User: The target is a transcriptional repressor from Actinomycetota: MGEDLHRAVADRLDLDGQRYTSGRRTLVETLVGATRPLTAAEVVTESDLSQSSAYRNLSVLEGAGVVHRVSGTDEFARFELAEDLTDHHHHHLICESCGVVRDFTVPDALEESVDALASQVARSAGFEVRDHRLDLFGHCADCRSATQV

The starting design is a 68-residue minibinder: QFFDFKEFEGLNRKELEKAYDKNYFKMIDYFKEKYKKAGDKDKPKVKQEKEDMLDEFDEKYEELKKKQ

Here is the predicted structure of the unmutated complex.
């Protein structure tokens, strides 16, 4: 993280006709500091933003392509920075019991294998494939411990 | 119409927060599609409509929180 990130965010916001306010900078810094996608309520808790400001700023950042909405099973929207601003190939572990979403990454060689598979499938199906997402569903350690009696 | 505040009455704090979150982003998604479909002349009108509706939603939500 650094000045390059904030310049990139400001550029995207400017292209969308938006300003990179101190509140939006605070929100970006909050997401950088998180090790997982956050709900708007968690953004409020981890920052000095009001609830109204957090929701409005998240929607602006999403509209500009700065943040991405991540689906969980608990019906709360979750948000993380766009991969091309921070890191590539972040994948998600999703707990079906509690709804927690955690990031994971895989070795580059494995990512290359997934890309090769996607290309092969695209050719056989006649598709243009632009992207892939790898979500793994299961139960987190806490939920597994609760069921081990 | 995206919401009826009568549906929010009687909800406890957690239920109200979930309803707010769900309806907020439902409105965002609706206006995102409306903006894409709008002609260039109409885009500022769609943007203003969104802002007005979000302002009203936040005002009503604050009123409901005070009743809790």
């Amino acid at each position: 993280m650094g000045e390059d990130l904030h310049r990139a965010v400001a550029d995207r916001l400017d292209l969308d006709g938006q300003r990179y306010t101190s509140g939006r900078r605070t929100l970006v810094e909050t997401l950088v500091g998180a090790t997982r996608p956050l709900t708007a309520a968690e953004v409020v808790t981890e920052s000095d933003l009001s609830q109204s400001s957090a929701y409005r700023n998240l929607s602006v950042l999403e509209g500009a392509g700065v943040v991405h909405r991540v689906s969980g099973t608990d019906e709360f929207a979750r948000f993380e920075l766009a991969e091309d601003l921070t890191d590539h190939h972040h994948h998600h572990l999703i707990c079906e019991s509690c709804g927690v979403v955690r990031d994971f990454t895989v070795p580059d060689a494995l990512e290359e294998s997934v890309d090769a598979l996607a290309s092969q499938v695209a050719r056989s199906a006649g598709f243009e494939v632009r992207d892939h997402r790898l979500d793994l569903f299961g139960h987190c350690a806490d939920c597994r411990s609760a069921t081990q009696v | 119409q995206f919401f009826d505040f009568k549906e929010f009455e009687g909800l406890n704090r957690k239920e109200l927060e979930k309803a707010y979150d769900k309806n907020y982003f439902k409105m965002i998604d609706y206006f995102k599609e409306k903006y894409k479909k709008a002609g260039d002349k109409d885009k500022p009108k769609v943007k203003q409509e969104k802002e007005d509706m979000l302002d009203e939603f936040d005002e009503k939500y604050e009123e409901l929180k005070k009743k809790q």

Where do they meet?

Expert: Binder helices 1 and 2 cover a helical stretch of the target bearing Ser52, Tyr55, Arg56 and Ser59. Helix 1 also reaches the target's strand residues Arg69 and Phe79 and loop residues Phe76 and Ala77. All structures and binding changes here are computed predictions, not measurements.

User: Each round mutates the incumbent, the best binder so far. What do Tyr20Ile and Glu51Gln do?

Expert: They are predicted to diminish binding greatly. Ile20 in helix 1 still rests against the target's Tyr55, but in helix 2, neutral glutamine gives up Glu51's salt bridge to the target's Arg56. Either mutation could be responsible.

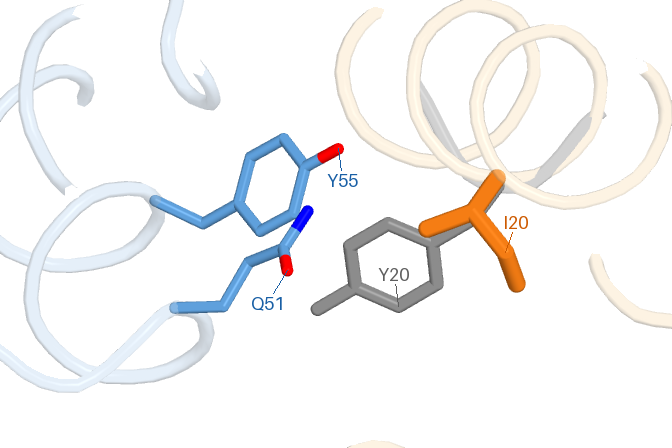
Tyr20Ile beside target Gln51 and Tyr55, with the old side chain gray, the new one orange and target residues blue. In every panel, a dashed line is a polar contact in that particular model; only those that persist from model to model count as bonds in the text.

User: And Tyr24Phe, in helix 1?

Expert: This is predicted to boost binding, and becomes the incumbent. Tyrosine touches only the target's Tyr55, whereas phenylalanine also reaches Arg56 and Ser59. Shedding the polar hydroxyl probably lets the ring settle closer.

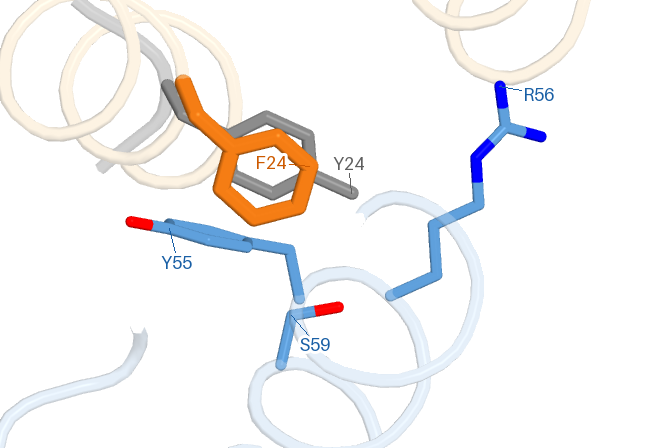
Tyr24Phe with target Tyr55, Arg56 and Ser59.

User: What about Lys18Met, Phe25Ser and Asp58Ser?

Expert: Predicted binding diminishes sharply, and no reliable complex emerges. The mutations remove Lys18's charge, paired with the target's Glu75; Phe25's ring, nestled among its Tyr55, Arg69 and Phe79; and Asp58's carboxylate, bonded to its Ser52 and Arg56. Their effects cannot be separated.

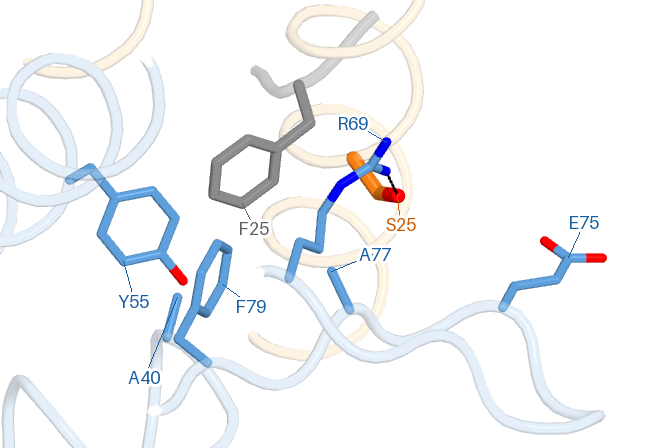
Phe25Ser with target Tyr55, Arg69 and Phe79.

User: Suppose helix 2 takes Leu54Glu, Asp55Trp and Asp58Ser.

Expert: That is predicted to diminish binding greatly. Asp55 and Asp58 both form salt bridges with the target's Arg56, whereas Trp55 only leans on it and Ser58 offers a hydrogen bond. Glu54 hydrogen-bonds to the target's Ser59 but loses Leu54's backbone bond to Arg56. Weaker charge pairing is a plausible cause.

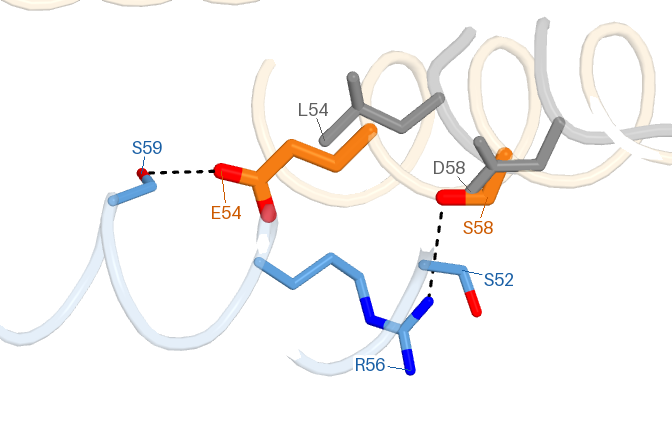
Asp58Ser and Leu54Glu with target Ser52, Arg56 and Ser59.

User: How does Tyr20Trp fare?

Expert: It is expected to diminish binding severely. The incumbent's Tyr20 lies against the target's Gln51 and Tyr55, while tryptophan leaves Tyr55 and only grazes Gln51. The larger ring apparently fits this spot poorly.

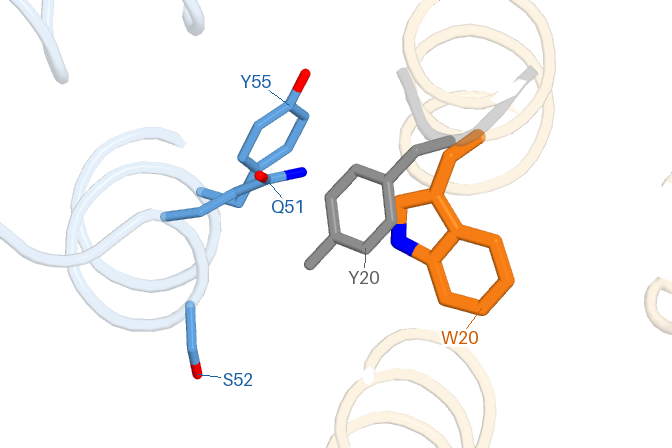
Tyr20Trp with target Gln51, Ser52 and Tyr55.

User: And Phe24Leu with Phe25Glu?

Expert: The pair is predicted to diminish binding drastically, leaving the binder's position uncertain. Both original rings press on the target's Tyr55. Leucine offers less surface, and glutamate puts a charge where a hydrophobic ring fits, so either could hurt.

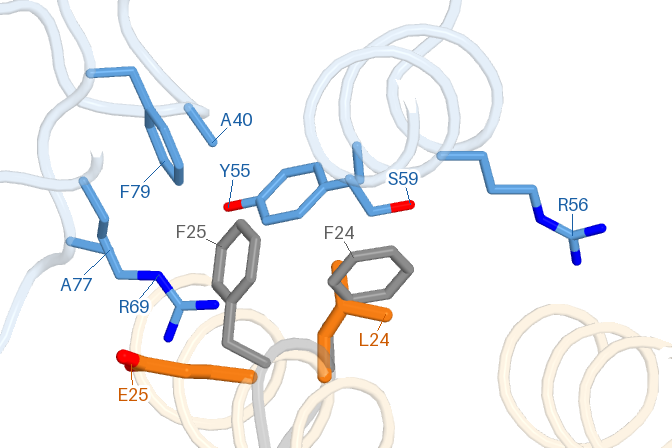
Phe25Glu and Phe24Leu, laid onto the earlier design's pose, with target Tyr55, Arg56, Arg69 and Phe79.

User: What happens with Tyr20Lys, Asp29Tyr and Leu54Phe?

Expert: Predicted binding diminishes steeply, with no dependable placement to inspect. The binder gives up Tyr20's ring and Asp29's salt bridge to the target's Arg69, and adds bulk beside its Arg56. No single mutation can be blamed.

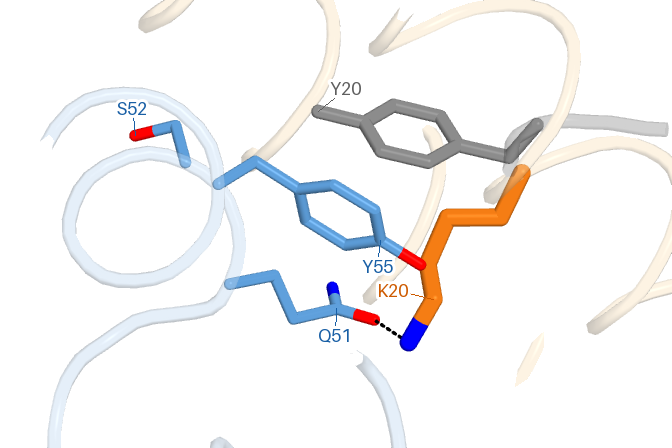
Tyr20Lys with target Gln51, Ser52 and Tyr55.

User: How about Tyr20His, Asp21Met and Asp58Leu?

Expert: These are predicted to diminish binding greatly, again without a trustworthy complex. The incumbent's Asp21 hydrogen-bonds to the target's Tyr55 and the backbone of its Ala77. Replacing both aspartates with hydrophobic residues plausibly removes polar anchors from both helices, and histidine may add to the cost.

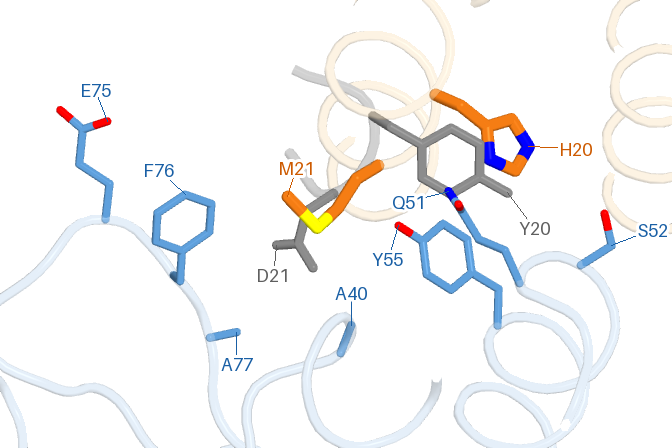
Asp21Met and Tyr20His with target Gln51, Tyr55, Phe76 and Ala77.

User: What do Tyr20Phe and Glu51Asp do?

Expert: They are predicted to diminish binding. Phe20 keeps the target's Tyr55 but loses its Gln51. The binder's Glu51 only brushes the target's Arg56 in this incumbent, and the shorter aspartate makes no lasting contact. Tyr20's hydroxyl may matter, but this pair does not isolate it.

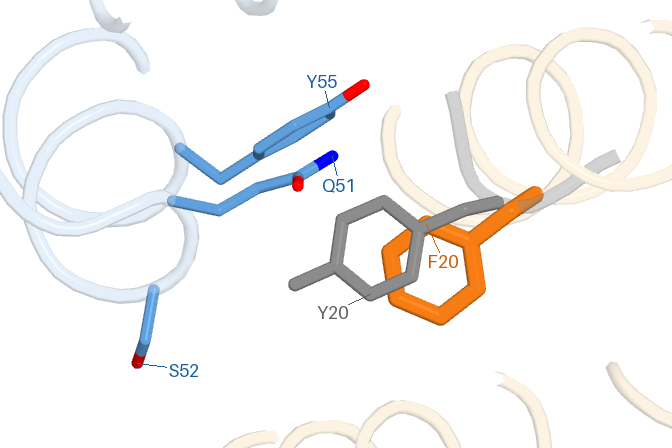
Tyr20Phe with target Gln51, Ser52 and Tyr55.

User: And Asp58Leu alone?

Expert: By itself it is predicted to diminish binding sharply. Leucine touches the target's Ser52 and Arg56 but cannot make aspartate's hydrogen bond or salt bridge. The binder's Phe24 and Leu54 also lose their hold on Arg56. This polar patch seems ill suited to a hydrocarbon side chain.

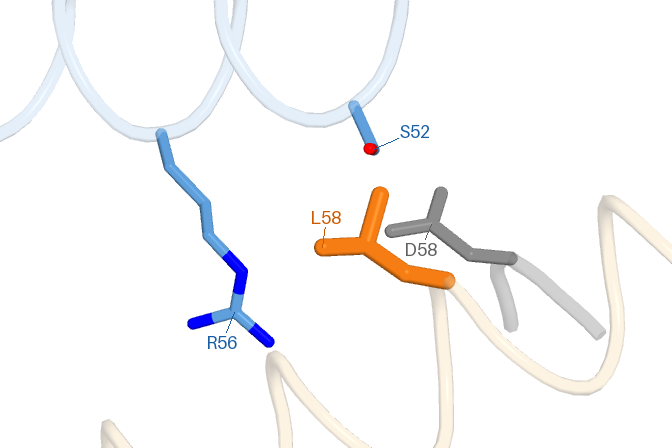
Asp58Leu with target Ser52 and Arg56.

User: What about Asp58Glu?

Expert: Predicted binding is essentially unchanged, so the incumbent stays. Glutamate rests against the target's Ser52, yet loses both the hydrogen bond to it and the salt bridge to Arg56. The contacts do not explain this tolerance; perhaps negative charge near the arginine suffices.

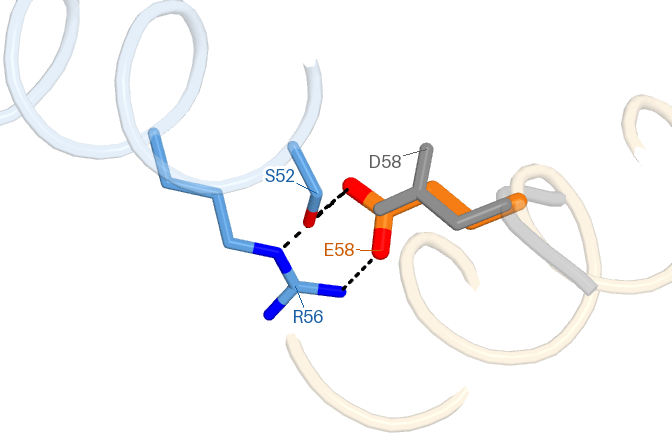
Asp58Glu with target Ser52 and Arg56.

User: And Leu54Phe with Asp58Phe?

Expert: Together they are predicted to diminish binding greatly. Both rings touch the target's Arg56, and Phe58 also meets its Ser52 and Tyr55, but the original hydrogen bonds and salt bridge vanish. Extra packing apparently cannot replace polar pairing here.

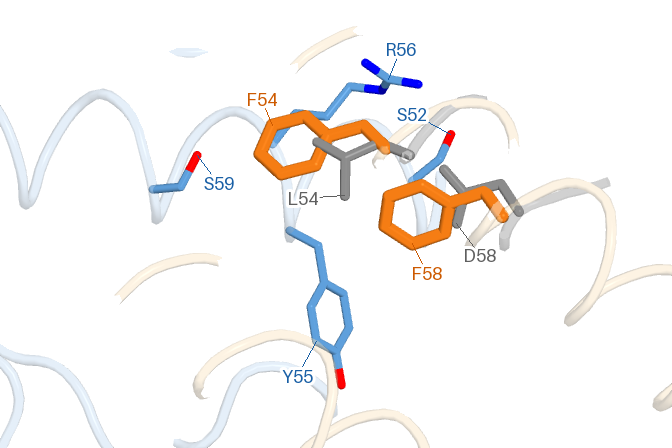
Asp58Phe and Leu54Phe with target Ser52, Tyr55, Arg56 and Ser59.

User: How do Phe24Tyr, Leu54Thr and Asp58Thr fare?

Expert: Binding is expected to diminish substantially. Tyr24 again touches only the target's Tyr55, Thr54 loses steady contact, and uncharged Thr58 merely rests against its Ser52. All three positions let go of the target's Arg56, which may explain the drop.

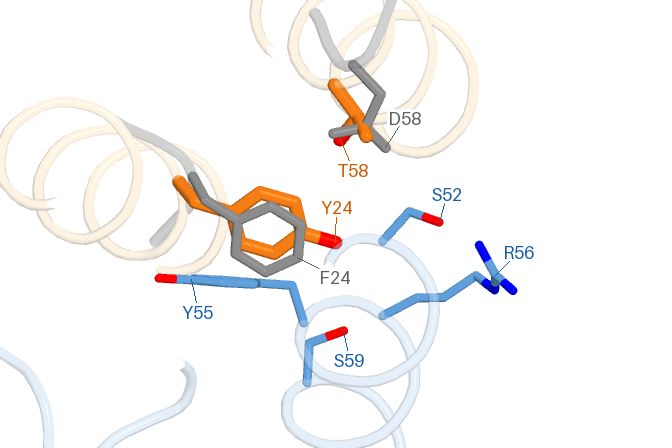
Phe24Tyr and Asp58Thr with target Ser52, Tyr55, Arg56 and Ser59.

User: What about Asp21Glu and Lys32Arg, in helix 1?

Expert: They are predicted to boost binding, giving a new incumbent. Glu21 preserves aspartate's hydrogen bonds to the target's Tyr55 and Ala77. Lys32 has no stable partner, whereas Arg32 forms a salt bridge with the target's Glu62 and hydrogen-bonds to its Ser59 backbone, despite lying near its positive Arg69. Those new bonds may help, though neither mutation is tested alone.

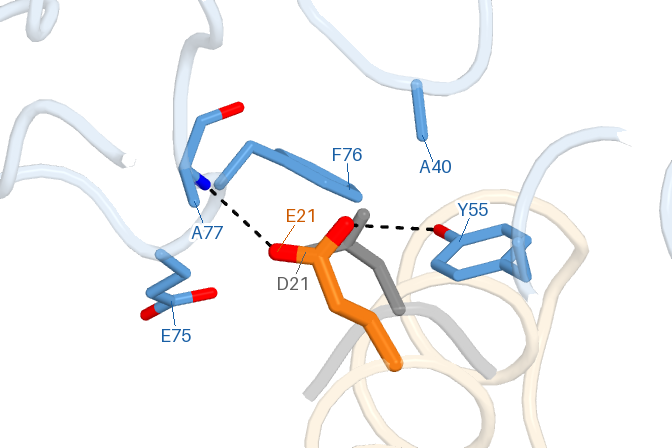
Asp21Glu with target Tyr55, Phe76 and Ala77.

User: And Glu21Met?

Expert: It is predicted to diminish binding. Methionine keeps the packing against the target's Tyr55 and Phe76 but loses the hydrogen bonds to Tyr55 and Ala77. That suggests the carboxylate contributes more than filling space.

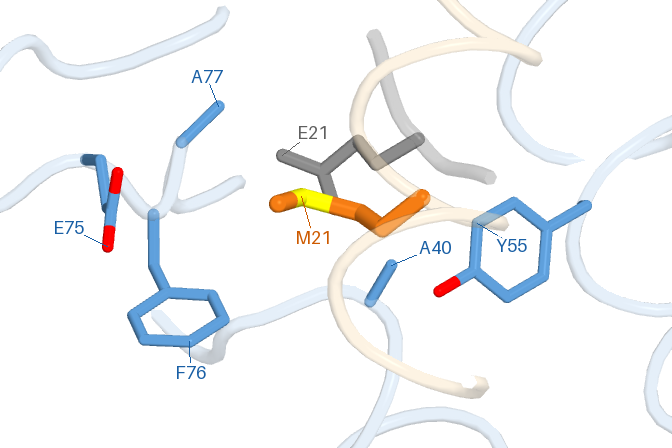
Glu21Met with target Tyr55, Phe76 and Ala77.

User: What do Glu17Leu, Phe25Trp and Lys36Ala do?

Expert: The trio is predicted to boost binding and becomes the incumbent. Leu17 touches the target's Phe76, as glutamate does, but offers that ring a more hydrophobic partner. Trp25 keeps the target's Arg69 and Phe79 while trading its Tyr55 for Ser59. Position 36 has no steady contact either way. Better packing is plausible, but the credit cannot be divided.

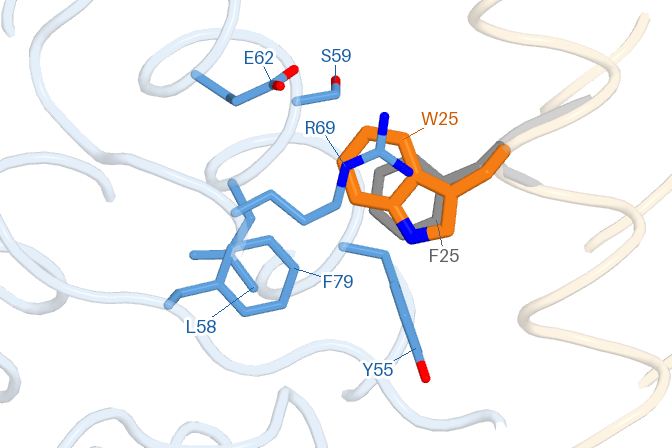
Phe25Trp with target Tyr55, Ser59, Arg69 and Phe79.

User: Which design is best overall?

Expert: It is this incumbent: QFFDFKEFEGLNRKELLKAYEKNFWKMIDYFREKYAKAGDKDKPKVKQEKEDMLDEFDEKYEELKKKQ

It carries Glu17Leu, Asp21Glu, Tyr24Phe, Phe25Trp, Lys32Arg and Lys36Ala. Together they are predicted to boost binding greatly over the start, with a confidently modelled interface.

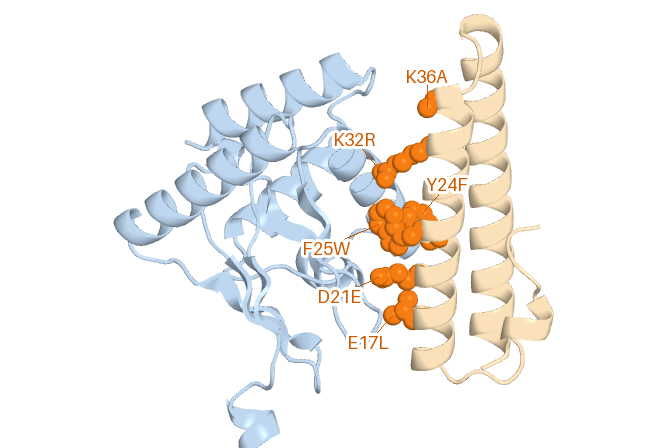
The final complex, with the target pale blue, the binder pale orange and side chains that differ from the start as orange spheres.

User: What does this target want from a binder?

Expert: On helix 1, the predictions favor rings around the target's Tyr55 and Ser59: tyrosine at 20, phenylalanine at 24 and a large aromatic at 25, reaching Arg69 and Phe79. Binder position 21 favors a carboxylate that hydrogen-bonds to the target's Tyr55 and Ala77. Leu17 against the target's Phe76 and Arg32 against its Glu62 also appear useful, though each is supported only in combination.

On helix 2, they favor acidic residues around the target's Arg56. The evidence is clearest at binder position 58, where aspartate or glutamate serves; Glu51, Asp55 and Leu54 change only alongside other mutations. The predictions argue against hydrophobic replacements at 21 or 58, tryptophan at 20 and a hydroxyl on the ring at 24, and, less certainly, against small or charged residues at 25.